Side-chain swaps in a nanobody designed against a cyanobacterial lactoylglutathione lyase family enzyme

The target is a catechol 2,3-dioxygenase or other lactoylglutathione lyase family enzyme from Cyanophyceae: MKFGHTVIWVDDVVKTVEFYEKAFGLVRRTLLDKGQSIWAEIETGNTTLAFSSSSEAQKLFPGGFHPNDLTQPPPLIQISFITPDVGSAYMRAIGAGAKTLDAPKTQPGGQTIARVRDPNGVLVSLVSG

The starting nanobody, numbered sequentially rather than by an antibody scheme, is: EVQLVESGGGLVQPGGSLRLSCAASGRTFSIVVMGWFRQAPGQEREFVALILWSDGSTDYSDSAKGRFTISRDNAKNTVYLQMNSLKPEDTGVYFCAAKLRDSLGPDYWGQGTQVTVSS

Folding the sequences together gives this model.
Amino acid sequence: MKFGHTVIWVDDVVKTVEFYEKAFGLVRRTLLDKGQSIWAEIETGNTTLAFSSSSEAQKLFPGGFHPNDLTQPPPLIQISFITPDVGSAYMRAIGAGAKTLDAPKTQPGGQTIARVRDPNGVLVSLVSG
Amino acid sequence: EVQLVESGGGLVQPGGSLRLSCAASGRTFSIVVMGWFRQAPGQEREFVALILWSDGSTDYSDSAKGRFTISRDNAKNTVYLQMNSLKPEDTGVYFCAAKLRDSLGPDYWGQGTQVTVSS
């Protein structure tokens, strides 16, 4: 068994993909318009980060769910991107509209970590390698 | 496309103050965020502070909070770092940085200004 991809349901998939391209310098791999929903994939190396429309989640989870929403506390799932320059990556993300949680801080042992929320309230860390 | 020039560094005693300036020229209308970084000898460059160009909101590293203030002068395309209560640990080269609206472009960095805090 291999880890295939993570799916995040959002209201506006296209705006979310544009944010990830601008904020983190990522490149979209796939964008499929299914009429009432959109599926997108971001190139992230050996695995896939994917986004799907919240309208699709409503079909899949008729018993309800907690939508991704920046006005609410973040769900306790974090996406982590590895970068050689966390400070520069953090400044890029903030300039693109990310909301800060933790400014870049070097930990004991030399690793630098910063944390932000994307426009959907998703928890994103930037970590040195 | 953007040139950044820092000034205001120097030698100061512990507890003293300095004000750094970073003047931007070129495609300054595209700037979305500016910030300050510092580098001590033998260490990695570390984040100090940033300011968003759109609404002036600011963010600081833990070491800068309460002692340093980042600000901007829109008319002069200049960002300042007011550094108070300076400690020997603040010694290093301070770099100004900018990001433009074109997020695929390179980081823009100044040449740096030396700050030395020594008794």

All structures and binding changes are computed from predicted interfaces, and none is measured.

The first candidate is p.Val33Tyr/p.Asp59Pro. In the binder, CDR1 Val33 rests on target Met91 and Gly95, and CDR2 Asp59 hydrogen-bonds to target Tyr90. Set against the starting baseline, the variant is a much weaker predicted binder, and no reliable pose emerges. Tyrosine may crowd the target helix, or proline may distort the binder's backbone.

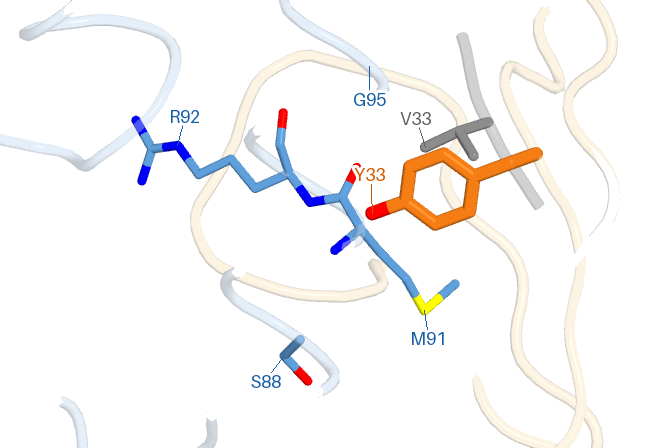
The p.Val33Tyr swap near target Met91 and Gly95, with the old side chain gray, the new one orange and target residues blue. Here and below, any dashes link polar atoms that lie close in one sampled model; the text follows the consensus of the predictions, so the two can differ.

Candidate p.Val33Leu/p.Asp107Tyr changes the same valine and CDR3 Asp107, which hydrogen-bonds to target Ser88. Once these swaps are made, the modelled interaction is severely undermined. The binding mode is uncertain, though either larger side chain could be hard to accommodate.

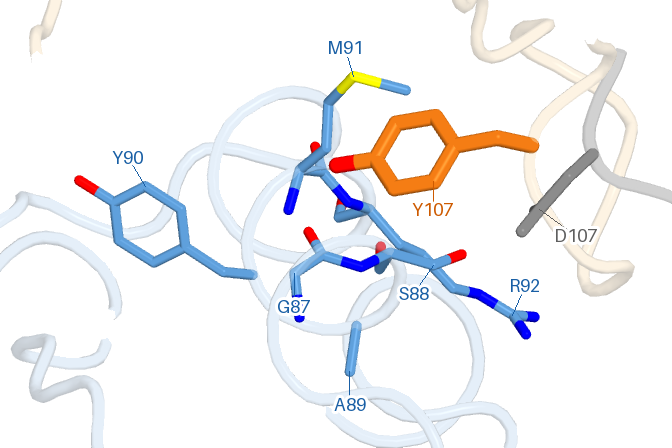
The p.Asp107Tyr swap, overlaid on the baseline pose, near target Ser88, Met91 and Arg92.

In p.Ala98Lys/p.Asp107Gly, Asp107 is replaced along with CDR3 Ala98, which only grazes target Met91. The predicted complex appears far less stable than the baseline and has no dependable geometry. Glycine cannot keep the side-chain bond to target Ser88, but the lysine may also contribute.

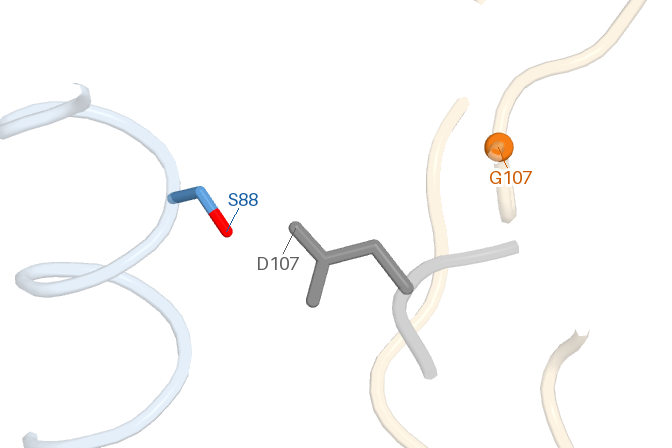
The p.Asp107Gly swap, overlaid on the baseline pose, beside target Ser88.

Candidate p.Arg101His/p.Ser103Thr alters CDR3, where Arg101 brushes target Lys22 and Ser103 lies against it, hydrogen-bonding to its backbone and to target Arg92. The model reports essentially unaltered binding, and the baseline stays. His101 makes no lasting contact, while Thr103 reproduces the serine's interactions, as suits another small hydroxyl side chain.

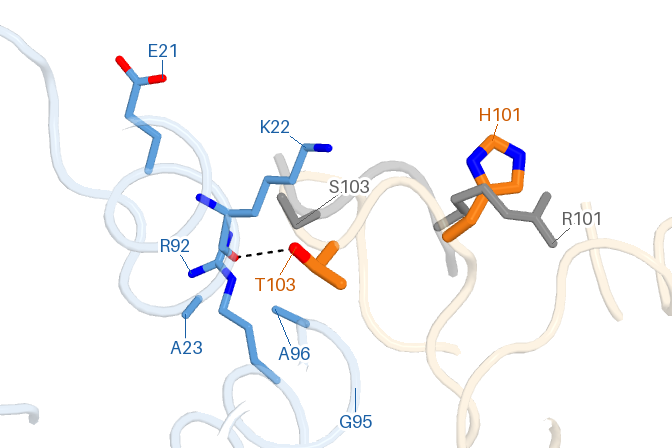
The p.Arg101His/p.Ser103Thr swaps near target Lys22 and Arg92.

Candidate p.Val33Ser/p.Leu52Trp changes Val33 and CDR2 Leu52, which leans on target Ile94. It is a far weaker predicted binder than the baseline. The nanobody docks differently, with Trp52 on target Glu56 and Lys59 and Ser33 lacking a steady partner. Disturbing neighboring hydrophobic contacts together plausibly destabilizes the original pose.

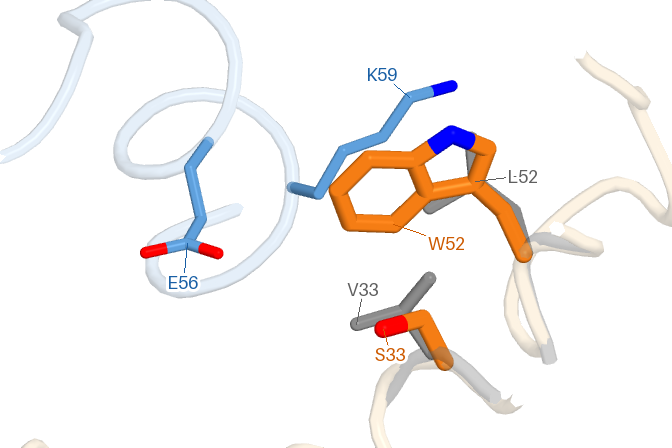
The p.Val33Ser/p.Leu52Trp swaps with target Glu56 and Lys59, the baseline binder overlaid on the variant's pose.

Candidate p.Val33Asp/p.Ser103Asn replaces the valine on target Met91 and Gly95 and the serine bonded to target Lys22 and Arg92. The computed interaction is greatly undermined, and the placement is unreliable. Putting a charge against a nonpolar surface is one possible cost.

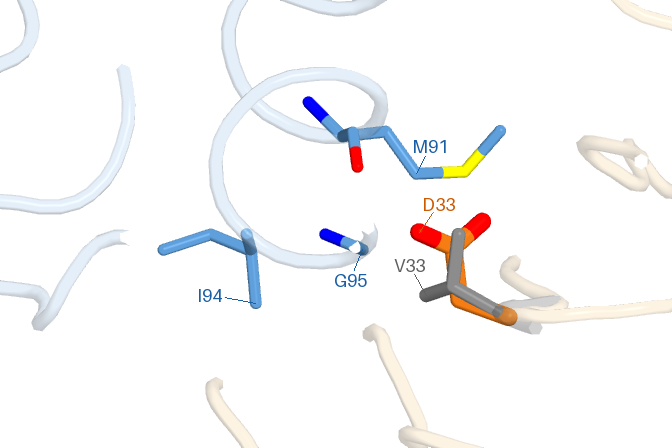
The p.Val33Asp swap, overlaid on the baseline pose, near target Met91, Ile94 and Gly95.

In p.Val33Ile/p.Leu50Val, Val33 changes with CDR2 Leu50, which contacts target Tyr90, Met91 and Ile94. The modelled complex appears much less stable, with no trustworthy pose. Both swaps preserve hydrophobicity, which suggests that shape also matters here.

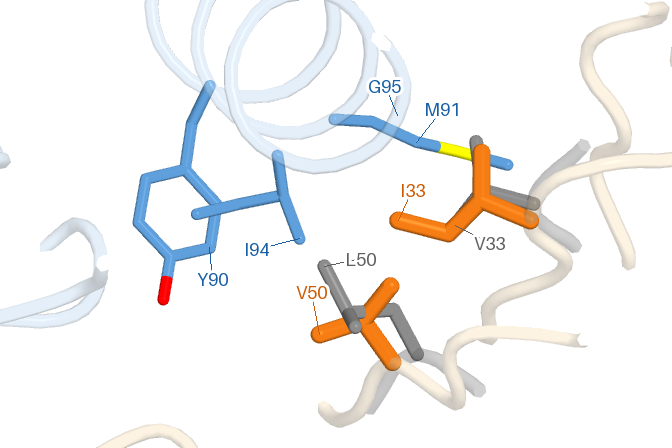
The p.Val33Ile/p.Leu50Val swaps near target Tyr90, Met91, Ile94 and Gly95.

Candidate p.Met34Val/p.Ala97Trp alters CDR1 Met34, marginally in touch with target Met91, and CDR3 Ala97, which sits against it. The model reports heavily impaired binding and settles on no clear arrangement. A space filled by alanine's methyl group may well be too small for tryptophan.

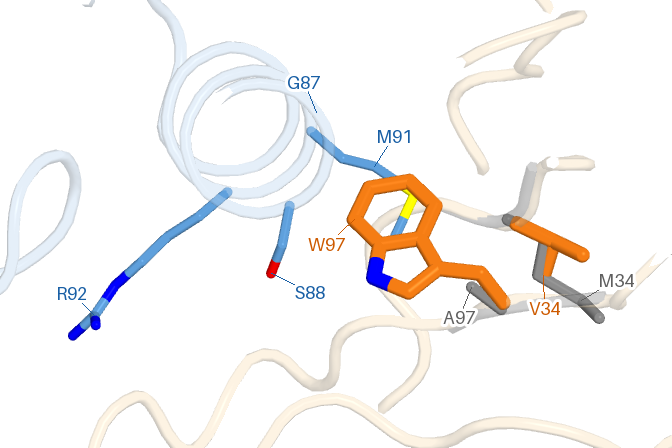
The p.Met34Val/p.Ala97Trp swaps, overlaid on the baseline pose, near target Ser88 and Met91.

Candidate p.Leu52Asn/p.Ala98His replaces the leucine on target Ile94 and the alanine at the edge of target Met91. It is a much weaker predicted binder, with an unresolved pose. Asparagine offers isoleucine little nonpolar surface, although its effect cannot be separated from the histidine's.

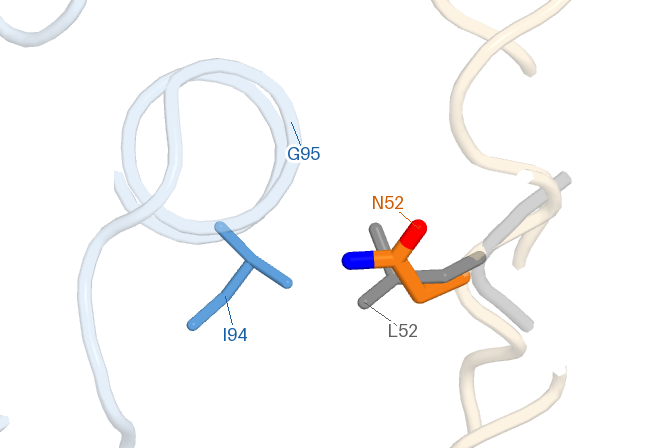
The p.Leu52Asn swap near target Ile94 and Gly95.

Candidate p.Asp59Val/p.Asp107Met removes the aspartates that hydrogen-bond to target Tyr90 and Ser88. The predicted interaction is strengthened, and this becomes the baseline. Val59 packs against target Tyr90 and Thr100, while Met107 spreads over target Ser88, Met91 and Arg92. Nonpolar packing probably repays the lost hydrogen bonds while avoiding the cost of stripping water from carboxylates. Methionine's flexibility may supply a fit that tyrosine and glycine do not.

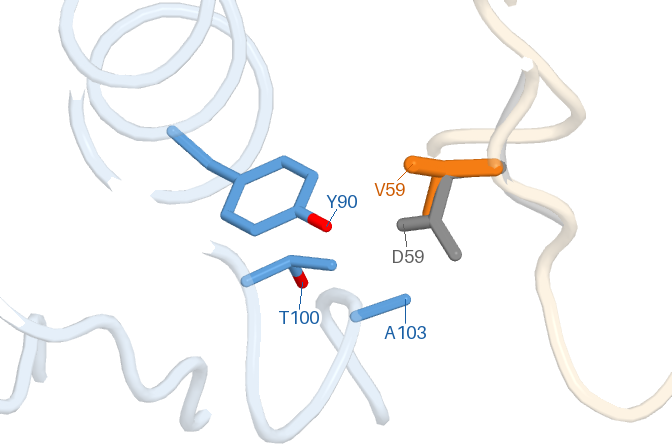
The p.Asp59Val swap near target Tyr90, Thr100 and Ala103.

In p.Leu52Lys/p.Leu104Gly, Leu52 on target Ile94 changes with CDR3 Leu104, which skims target Arg92. The modelled complex appears about as stable as the baseline, which is retained. Lys52 still lies on Ile94, presumably through its aliphatic stem, and Gly104 remains peripheral. The backbone bond to Arg92 passes from binder Ser103 to Gly105, and Ser103 stops packing on target Lys22.

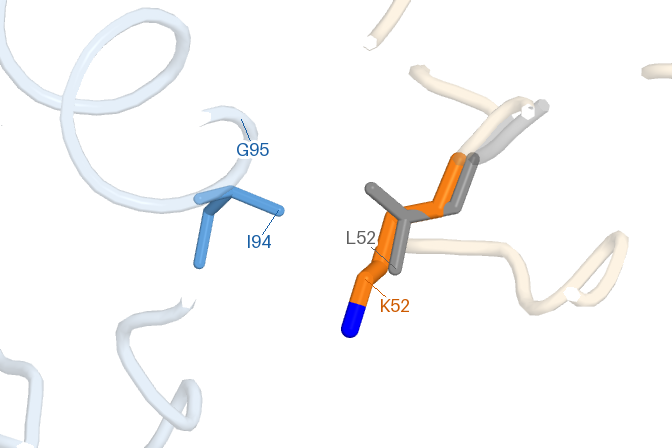
The p.Leu52Lys swap near target Ile94 and Gly95.

Candidate p.Met34Val/p.Lys99Leu changes the peripheral Met34 and CDR3 Lys99, which lies against target Arg92. The model reports improved binding, and both swaps enter the baseline. Leu99 contacts target Met91 as well as Arg92, while Val34 hardly reaches the target. Binder Gly105 gains a backbone bond to Arg92, and binder Val32 leaves target Gly95. Replacing a positive charge beside arginine with a hydrophobic group is the likelier cause, though it is not tested alone.

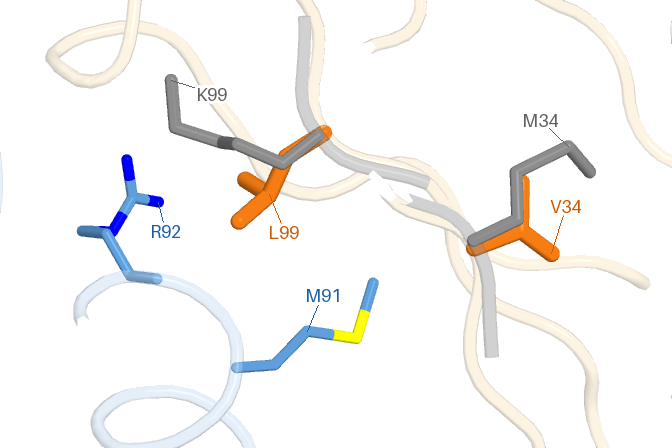
The p.Met34Val/p.Lys99Leu swaps near target Met91 and Arg92.

Candidate p.Val34Leu/p.Leu99Tyr revisits Val34, barely at the interface, and Leu99, on target Met91 and Arg92. It is a weaker predicted binder and is set aside. Leu34 stays peripheral, and Tyr99 contacts Arg92 and target Gly95 but leaves Met91. A new salt bridge from binder Asp102 to target Lys22 apparently does not compensate for the altered packing.

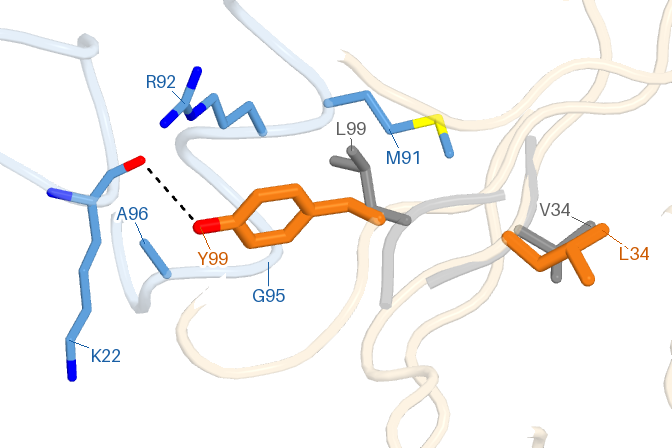
The p.Val34Leu/p.Leu99Tyr swaps near target Lys22, Met91, Arg92 and Gly95.

Candidate p.Val33Asp/p.Leu52Lys puts charges in place of the residues covering target Met91, Gly95 and Ile94. The computed interaction is undermined relative to the baseline. Asp33 touches Met91 and hydrogen-bonds to the Gly95 backbone, Lys52 stays on Ile94, and binder Leu99 loses Met91. Because Lys52 is tolerated in an earlier pairing, partial burial of the aspartate is the more likely penalty.

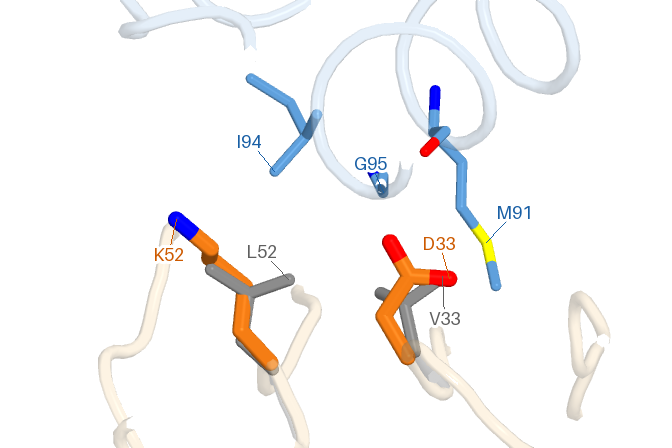
The p.Val33Asp/p.Leu52Lys swaps near target Met91, Ile94 and Gly95.

In p.Ala98Tyr/p.Ser103Tyr, the old residues are the alanine grazing target Met91 and the serine contacting target Lys22 and Arg92. The predicted complex appears about as stable as the baseline, so neither swap is kept. Tyr98 remains marginal. Tyr103 keeps the serine's contacts, adds target Gly95 and Ala96, and hydrogen-bonds to the Gly95 backbone, gains perhaps offset by binder Leu99 losing Met91.

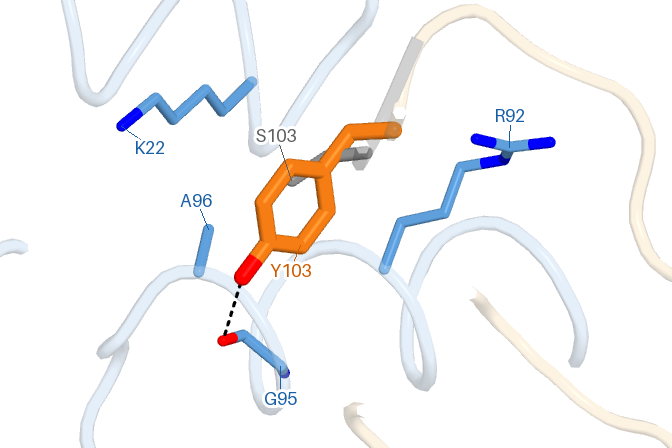
The p.Ser103Tyr swap near target Lys22, Arg92, Gly95 and Ala96.

Candidate p.Gly35Phe/p.Gly105Tyr replaces CDR1 Gly35, just touching target Met91, and CDR3 Gly105, whose backbone bonds to target Arg92. The model reports sharply impaired binding and no credible pose. Position 35 lies among the binder residues surrounding Met91, where a ring may have no room, but the tyrosine could also be responsible.

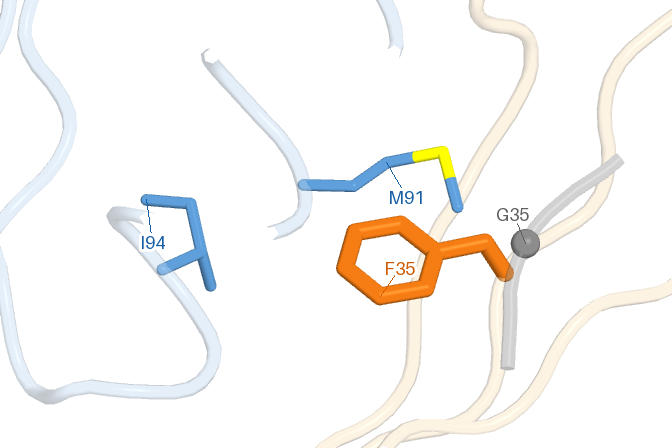
The p.Gly35Phe swap near target Met91 and Ile94.

Candidate p.Leu104Phe/p.Gly105Phe changes that same Gly105 and Leu104, which now brushes target Glu21. It is a stronger predicted binder and becomes the baseline. Phe104 packs on target Lys22, Arg92, Gly95 and Ala96 and makes the backbone bond to Arg92, while Phe105 meets target Phe24, Gly25 and Arg92. The rings seem to cover the region where two target helices meet. This apparently outweighs the loss of binder Val33 from Gly95, binder Leu50 from target Tyr90, and a salt bridge between binder Arg45 and target Asp85.

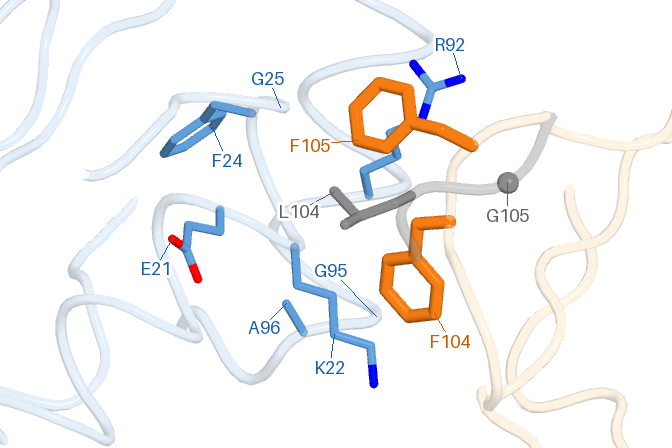
The p.Leu104Phe/p.Gly105Phe swaps near target Lys22, Phe24, Gly25, Arg92, Gly95 and Ala96.

Candidate p.Leu50Phe/p.Ala98Leu alters Leu50, on target Met91 and Ile94, and the peripheral Ala98. The modelled interaction is severely undermined, and the baseline stands. Phe50 adds target Tyr90, Leu98 stays marginal, and the Arg45 salt bridge returns. However, binder Leu99 leaves Met91, and binder Phe104 loses target Lys22 and its bond to target Arg92. Added bulk may displace CDR3, though the contacts only partly explain so large a drop.

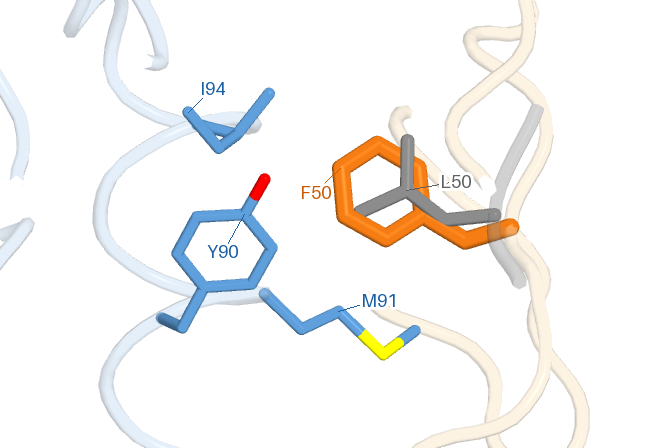
The p.Leu50Phe swap near target Tyr90, Met91 and Ile94.

The best design is therefore p.Met34Val/p.Asp59Val/p.Lys99Leu/p.Leu104Phe/p.Gly105Phe/p.Asp107Met, which has a confidently modelled interface and is predicted to bind far better than the start.

Its sequence is: EVQLVESGGGLVQPGGSLRLSCAASGRTFSIVVVGWFRQAPGQEREFVALILWSDGSTVYSDSAKGRFTISRDNAKNTVYLQMNSLKPEDTGVYFCAALLRDSFFPMYWGQGTQVTVSS

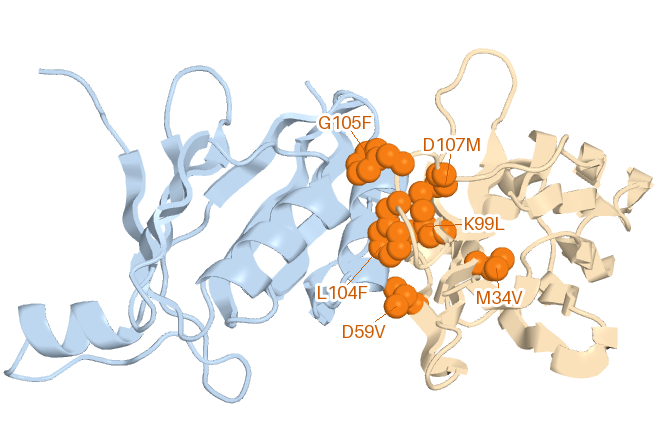
The whole final complex, with the target pale blue, the binder pale orange and side chains that differ from the start as orange spheres.

The predictions favor close, mostly nonpolar coverage of the target helix running through Ser88 to Ala96. Target Met91 is central, enclosed by binder Val33, Phe37, Leu50, Ala97, Leu99 and Met107. Target Tyr90 takes binder Phe47 and Val59, and target Ile94 takes Leu50 and Leu52, although lysine can be tolerated at binder position 52. Around target Arg92, the preferred binder residues are uncharged: leucine at 99, methionine at 107, and phenylalanines at 104 and 105 that extend to target Lys22 and Phe24. Polar support comes from binder backbone bonds to Lys22 and Arg92 and a salt bridge from binder Asp62 to target Lys105.

The predictions argue against replacing binder Val33 or Leu50, enlarging Gly35 or Ala97, or trading packing on target Met91 for peripheral contacts. Since all swaps are made in pairs, these preferences are inferences about individual positions.